Side-chain substitutions in a nanobody against RlmB

This site on the 23S rRNA methyltransferase RlmB poses a mixed chemical problem. A tryptophan and a leucine offer nonpolar surface, but around them lie amides, backbone groups and charges of both signs. A binder has to cover the nonpolar parts while compensating any polar group that it takes away from water.

Target sequence: MSEQIYGIHAVNSILTHSPERLIEVFVLKGREDKRLQPLLNELYSLGIGVQFVNRQTLDKKADGEVHQGVIARVQAAKELNENDLDEILANKQNPLLLVLDGVTDPHNLGACLRTADAAGAVAVIVPKDKSAQLTSIARKVACGAAETVPLIRVTNLSRTLRDLQQNHNIWVVGTAGEATETIYQSKLTGPLALVMGAEGEGMRRLTREHCDQLISIPMAGSVSSLNVSVATGVCLFEIVRQRLGS

Starting nanobody: QVQLVESGGGLVQAGGSLRLSCAASGFTYDIRVMAWFRRAPGKEREFVAAIAYPPDLTYYTDSVKGRFTISRDHAKNTVSLQMNSLRPEDTAVYYCARLQLWDGAFTEELVDYWGQGTRVTVSA

Co-folded model of the target and the binder:
Amino acid sequence: MSEQIYGIHAVNSILTHSPERLIEVFVLKGREDKRLQPLLNELYSLGIGVQFVNRQTLDKKADGEVHQGVIARVQAAKELNENDLDEILANKQNPLLLVLDGVTDPHNLGACLRTADAAGAVAVIVPKDKSAQLTSIARKVACGAAETVPLIRVTNLSRTLRDLQQNHNIWVVGTAGEATETIYQSKLTGPLALVMGAEGEGMRRLTREHCDQLISIPMAGSVSSLNVSVATGVCLFEIVRQRLGS
Amino acid sequence: QVQLVESGGGLVQAGGSLRLSCAASGFTYDIRVMAWFRRAPGKEREFVAAIAYPPDLTYYTDSVKGRFTISRDHAKNTVSLQMNSLRPEDTAVYYCARLQLWDGAFTEELVDYWGQGTRVTVSA
């Protein structure tokens, strides 16, 4: 099975991490973006076929997606599941994971993947049910992070959280508006999984019950919740701040 | 059979020390948050100290900070409370507690298992 990816960041991410997945690459011919030349040099050095096409052809292939002068056809990534966790966590001294429960919008998934990559998370975990798919929209928003951060789809999220707690010694922190302790009052420097729930509804009850700790983001205005990708950024980068000070 | 068993209570003079211990057994999963609560005569049960793992992070009510130390022996699955510089107002029944879900407050509502309690009496 193959899929298309668009743009310089996404293609570079594949080249860096999974070059064997590249089937063919389409590049805008003629006046080239200077950012494309390093990409072309690497494609040639790996012996990957490059087709130069005009703008009209590339725009048609992108079907409305922003491509920055490059589109790649790639072998679809292997889907990761709960059986892959042991390997991903192996030799990680102080892992940070992101868990998304009920995030169904591909834009939010992509933004969370980007943020997880930037924060140094070792994986993003989602349940197979009621979760966004890694669509072309999600990949575009992720800005290459979809190709670097392991996305793990699990059959039973609660069982997975228990496995993280018991077999990997990871502290599971969920966000909830009713929590009395804010993230800024919390000590979050150890091995950690951050659980983010759907906007408004939050985490499912069983997911919440498998958290070790609940924290809140303090709200000064009239709204009671943030967009999930924004809340993820606030939480992950407070955790990063604490880890840098330890 | 889930069980929390306290020991180490007794009578001590003000300024003295005691070490309380809590042995946990019968739990299917590792215990993540353990706490000590106390009930003084005529008062409601109040939080004293907690330890959360991983990592071992400790929490204390203001009145015991600097005098009490909570610690955990993961191999023996025990939690201890070293109580130094004891005062008559520390007189209470001390309860070991397990919290399943912690939301930043250490309240009785979050406790899912209690020990039977051990009495500490501090004489003037």

All structures and binding effects described here were predicted by computation, and none was measured. Residues are numbered sequentially along each chain, without an antibody numbering scheme. Each step was compared with the parent sequence, meaning the best design up to that point.

In the starting model, the nanobody's CDR1 loop lay against target Arg162, Gln165 and Gln166 and reached Asp212. CDR2 faced target Asn169, Lys187 and Gly190, while CDR3 met target Thr180, Glu181 and the stretch from Cys211 to Leu214. All three loops touched target Trp171.

Step 1, Leu101Tyr + Ala105Asp, gave a large predicted loss. In CDR3, Leu101 had rested against target Cys211 and Leu214, and Ala105 had grazed target Thr180. The variant could not be placed reliably on the target, so the effects of the larger ring and the new charge could not be separated.

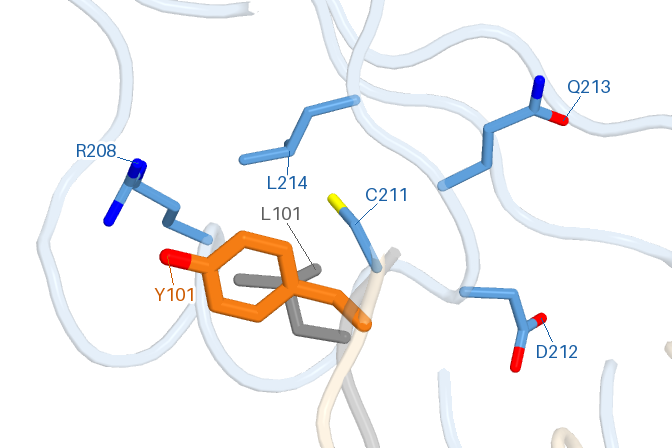
Leu101Tyr is shown with the old side chain gray, the new one orange, and target residues, including Cys211 and Leu214, blue. Here and below, any dashes link polar atoms that lie close in one sampled model; the discussion ignores those that don't recur across predictions.

With Arg32Thr + Ala52Ser in step 2, predicted affinity fell sharply. Arg32 in CDR1 had formed a salt bridge with target Asp212, hydrogen-bonded to the backbone of Gln165 and Ile170, and lain against Trp171. Ala52 in CDR2 had touched the same tryptophan. No dependable complex emerged for the variant. Threonine lacks arginine's reach and charge, a plausible cause, although the polar serine may have contributed.

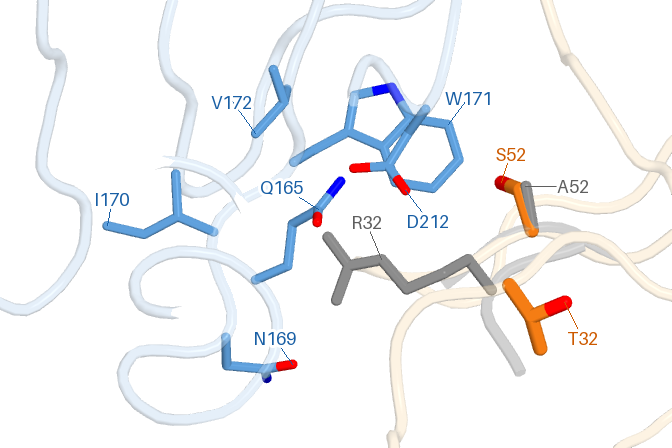
Arg32Thr + Ala52Ser is overlaid on the parent pose beside target Gln165, Trp171 and Asp212.

Step 3, Asp56Glu + Gly104Arg, produced a far better predicted binder. Gly104 in CDR3 had only brushed target Thr180 and Glu181, whereas arginine lay along Glu181, formed a salt bridge with it and hydrogen-bonded to the backbone of target Gln185. Position 56 in CDR2 had no stable contact before or after, which suggests that the arginine mattered more, although it was not tested alone.

Neighboring contacts shifted too. Binder Asp103 gained a side-chain hydrogen bond to target Thr180, and binder Pro55 moved from target Gly190 to Trp171. Binder Val33 left that tryptophan, and binder Trp102 lost its backbone hydrogen bond to target Leu214. Both substitutions entered the parent sequence.

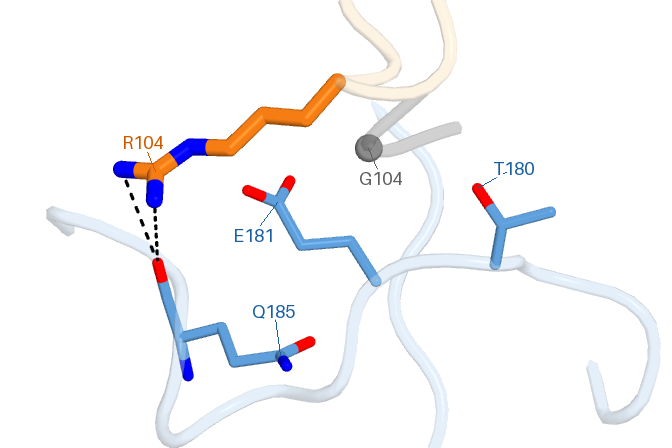
Gly104Arg is shown with target Thr180, Glu181 and Gln185.

In step 4, Tyr53Leu + Asp103Ser reduced predicted binding. Tyr53 in CDR2 had lightly touched target Asn169 and Trp171, and leucine made no lasting contact. In CDR3, serine preserved the hydrogen bond to target Thr180 but lost aspartate's packing against it. Either smaller side chain could have been responsible, and keeping a hydrogen bond did not guarantee an equivalent interface.

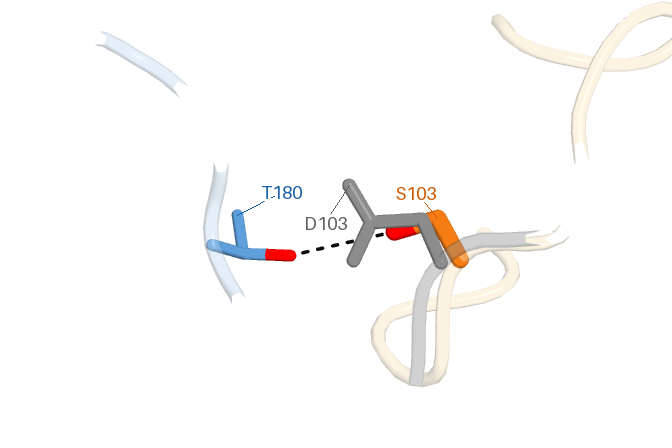
Asp103Ser is shown beside target Thr180.

Step 5 introduced Pro54Ser + Ala105Ile, and predicted affinity fell. Pro54 in CDR2 had sat against target Asn169, which serine only skimmed. Isoleucine made fuller contact with target Thr180 than alanine had, but binder Arg104 lost its hydrogen bond to target Gln185, and binder Asp30 its packing against target Gln166. The local gain in contact was apparently outweighed.

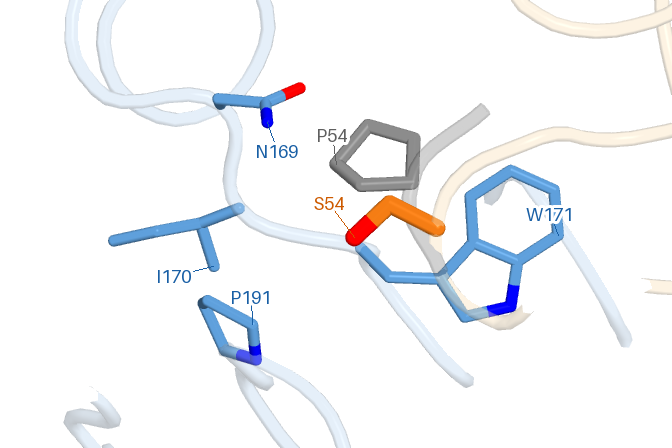
Pro54Ser appears with target Asn169, Trp171 and Pro191.

Asp30Asn + Arg32Thr, in step 6, made a far poorer predicted binder. Asp30 in CDR1 had touched target Gln166 and hydrogen-bonded to it through its own backbone, which asparagine could in principle also do. Threonine, however, could hardly reproduce the links from Arg32 to target Asp212 and the nearby backbone. The variant had no reliable binding arrangement, and suspicion fell on the substitution shared with step 2.

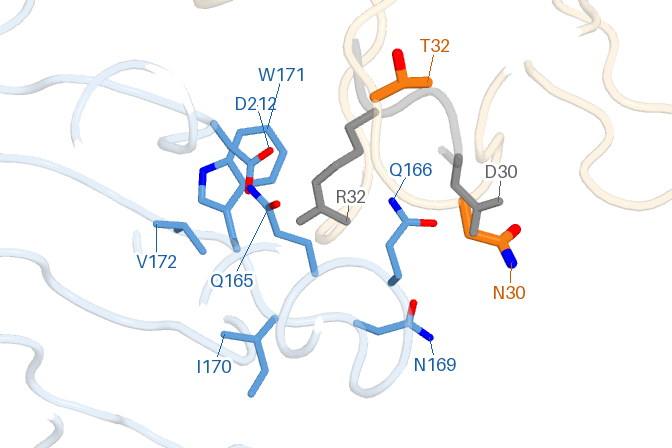
Asp30Asn + Arg32Thr is overlaid on the parent pose near target Gln166, Trp171 and Asp212.

Step 7 combined Tyr53Trp + Leu57Val in CDR2 and brought a large predicted loss. The new tryptophan only grazed target Trp171, and the shorter valine gave up leucine's contact with target Lys187. Binder Pro55 also came away from target Trp171, and binder Leu101 from target Gln213 and Leu214. The disturbance thus appeared to spread beyond the altered loop into CDR3.

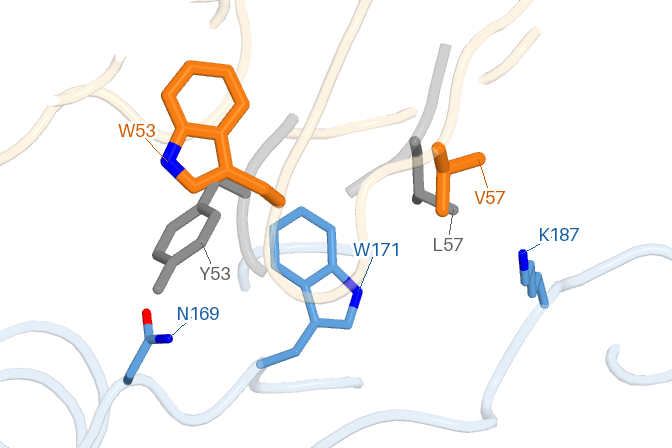
Tyr53Trp + Leu57Val is shown with target Asn169, Trp171 and Lys187.

In step 8, the single substitution Arg32His greatly reduced predicted binding. The model no longer settled on a trustworthy complex, and this time the change at position 32 stood alone. Histidine is shorter than arginine and mostly uncharged at neutral pH. It probably could not pair with target Asp212 while also reaching the backbone of Gln165 and Ile170, as arginine's broad guanidinium group had.

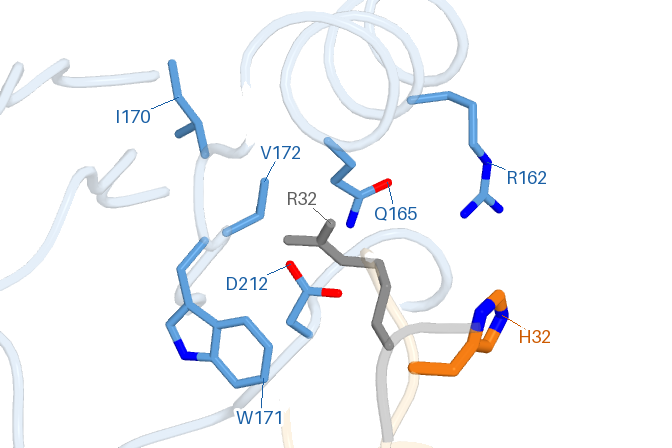
Arg32His is overlaid on the parent pose among target Gln165, Ile170, Trp171 and Asp212.

Step 9, Gln100Lys + Leu101Tyr, left predicted binding essentially unchanged. Position 100 in CDR3 stayed in marginal contact with target Cys211. Leu101 had lain against target Gln213 and Leu214, whereas tyrosine met Asp212 and Leu214, and binder Trp102 lost its contact with target Trp171. The pair was not kept. Tolerance of tyrosine here pointed toward Ala105Asp as the trouble in step 1, though the parent sequence had changed since then.

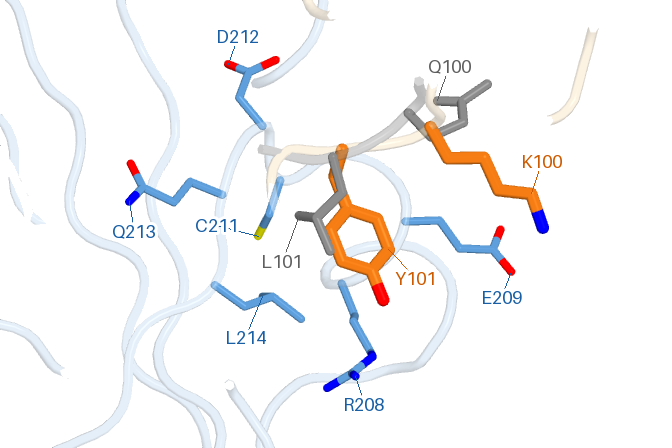
Gln100Lys + Leu101Tyr appears beside target Cys211, Asp212, Gln213 and Leu214.

With Tyr29Asp + Leu101Tyr in step 10, predicted affinity fell. Binder Tyr101 made the same contacts as in step 9. In CDR1, the ring of Tyr29 had covered part of target Arg162 and Gln166, which the short aspartate scarcely reached. That lost packing was the likelier cause, and placing a negative charge near the arginine produced no salt bridge to compensate.

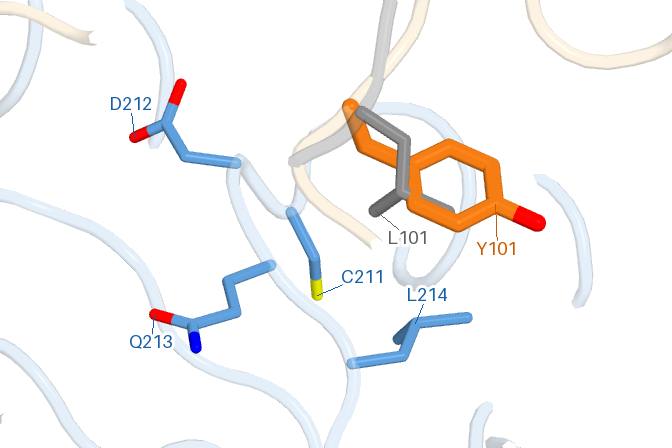
Leu101Tyr is shown against the target stretch from Cys211 to Leu214.

Step 11, Tyr29Glu + Pro54Ile, gave about the same predicted affinity as the parent sequence. Glutamate, one methylene longer than aspartate, maintained the packing against target Arg162 and Gln166 and added a salt bridge to Arg162. Isoleucine took over proline's contact with target Asn169. Binder Val33 regained target Trp171, while binder Asp30 lost its packing against target Gln166. The comparison with step 10 suggested that reach mattered at position 29, but neither substitution was carried forward.

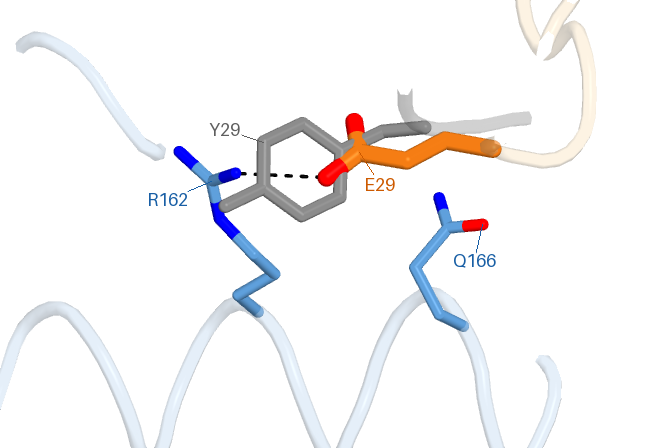
Tyr29Glu is shown with target Arg162 and Gln166.

Pro54Ile + Leu57Glu made a poorer predicted binder in step 12. Isoleucine touched both target Asn169 and Trp171, but glutamate made only glancing contact with target Lys187, where leucine had been well seated. The opposite charges formed no salt bridge. In CDR3, Trp102 lost target Trp171 and Arg104 lost its hydrogen bond to target Gln185, either of which may have added to the cost.

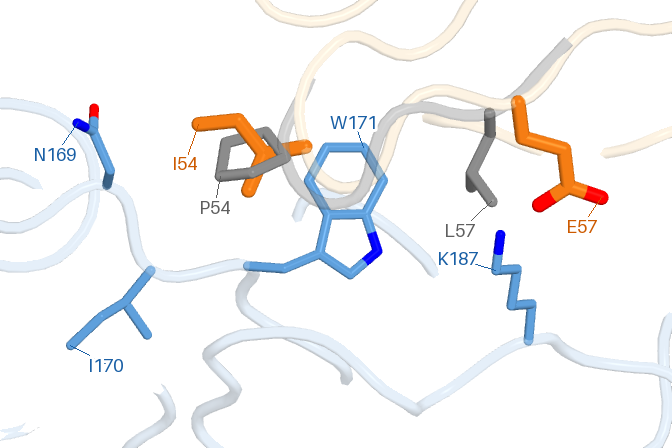
Pro54Ile + Leu57Glu appears with target Asn169, Trp171 and Lys187.

Step 13 introduced Leu57Asp + Gln100Lys, and predicted affinity rose. Aspartate had less contact with target Lys187 than leucine had, and lysine, like glutamine before it, only brushed target Cys211. Binder Pro55 regained target Gly190, while binder Leu101 lost target Gln213. These contacts did not explain the gain. Longer-range attraction to Lys187 was conceivable, but the glutamate variant in step 12 had carried the same charge without benefit. Both substitutions joined the parent sequence.

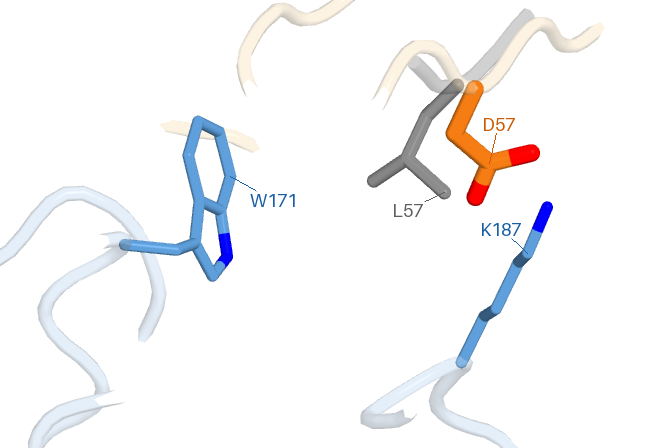
Leu57Asp is shown near target Trp171 and Lys187.

In step 14, Arg32Gln + Pro55Thr caused a large predicted loss. No convincing complex was obtained, so the effect of replacing Pro55, which had rested on target Gly190, was unclear. Glutamine can donate hydrogen bonds but cannot make a salt bridge with target Asp212. The result matched those of the earlier variants lacking binder Arg32.

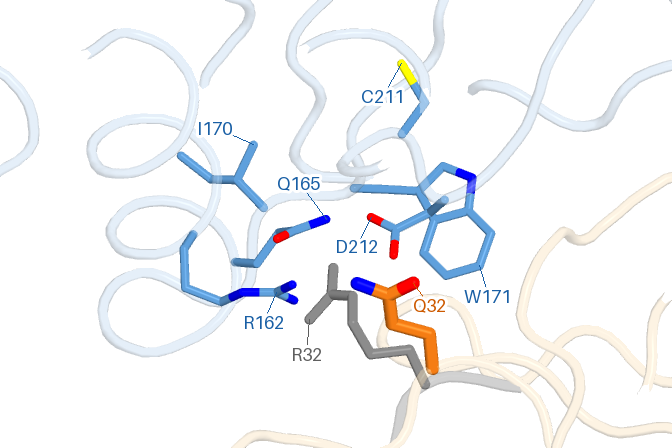
Arg32Gln is overlaid on the parent pose beside target Gln165, Ile170, Trp171 and Asp212.

Step 15, Pro55Gln alone, improved predicted binding. In place of proline's contact with target Gly190, glutamine lay against target Trp171 and hydrogen-bonded both to it and to the backbone of Lys187. Binder Asp57 also settled against that lysine. An amide can both donate and accept hydrogen bonds, which probably let it use polar partners that proline's side chain could not. The substitution was carried into the parent sequence.

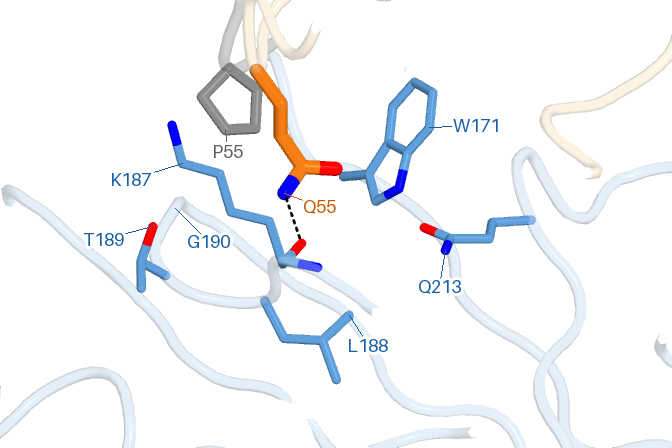
Pro55Gln is shown with target Trp171, Lys187 and Gly190.

With Pro54Leu + Gln55Met in step 16, predicted affinity fell. Leucine extended the contact at position 54 from target Asn169 to Ile170 and Trp171. Methionine lay against target Trp171, Leu188 and Gly190 and had a backbone hydrogen bond to Lys187, but glutamine's bond to Trp171 was gone. Binder Leu101 gained packing, while binder Tyr29 lost target Arg162, binder Asp30 its hydrogen bond to target Gln166, and binder Trp102 its contact with target Trp171. The added nonpolar contact apparently did not repay these losses, and the pair was dropped.

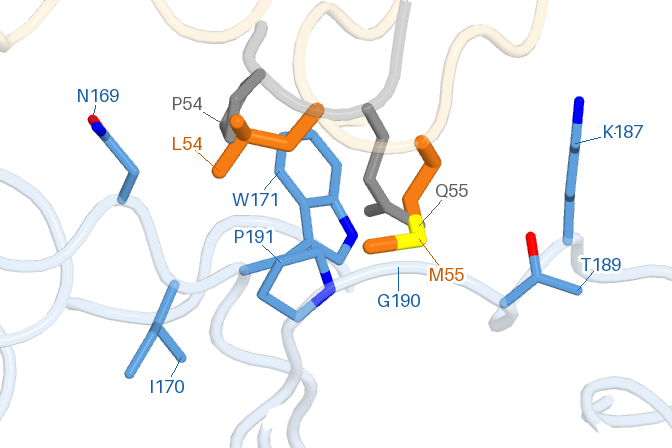
Pro54Leu + Gln55Met appears among target Asn169, Trp171, Lys187 and Gly190.

The best design of the series was the one from step 15, a far better predicted binder than the start, with a confidently modelled interface. It carried Pro55Gln + Asp56Glu + Leu57Asp + Gln100Lys + Gly104Arg.

Final nanobody: QVQLVESGGGLVQAGGSLRLSCAASGFTYDIRVMAWFRRAPGKEREFVAAIAYPQEDTYYTDSVKGRFTISRDHAKNTVSLQMNSLRPEDTAVYYCARLKLWDRAFTEELVDYWGQGTRVTVSA

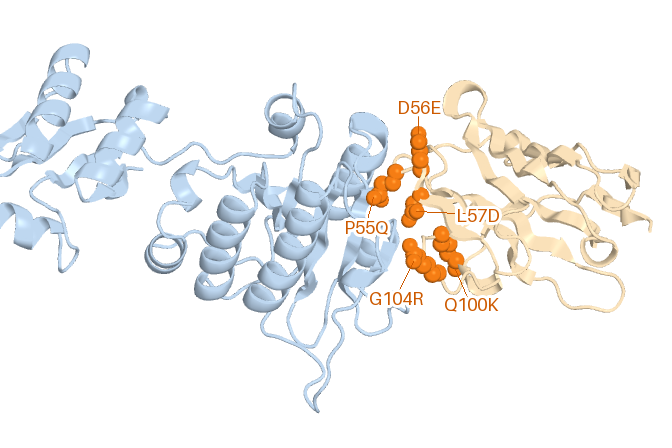
The whole final complex is shown with the target pale blue, the binder pale orange, and side chains that differ from the start as orange spheres.

Above all, the predictions favored arginine at binder position 32, where a long, positive side chain joined target Asp212, Trp171 and the backbone of Gln165 and Ile170. Around that tryptophan they favored a hydrogen-bonding glutamine at binder position 55, alongside packing from binder Ala52 and Trp102. In CDR3, the preferred design placed Asp103 at target Thr180 and Arg104 at target Glu181 and Gln185. Binder position 29 appeared to need enough length to reach target Arg162 and Gln166, as tyrosine or glutamate did. The separate value of binder Glu56, Asp57 and Lys100 remained unresolved.

The clearest thing to avoid was replacing Arg32. Paired substitutions also argued, less directly, against shortening positions 29 and 103, placing aspartate at 105, combining tryptophan at 53 with valine at 57, or trading the amide at 55 for nonpolar bulk. Overall, the models favored polar side chains long enough to pack against the target and reach a specific partner.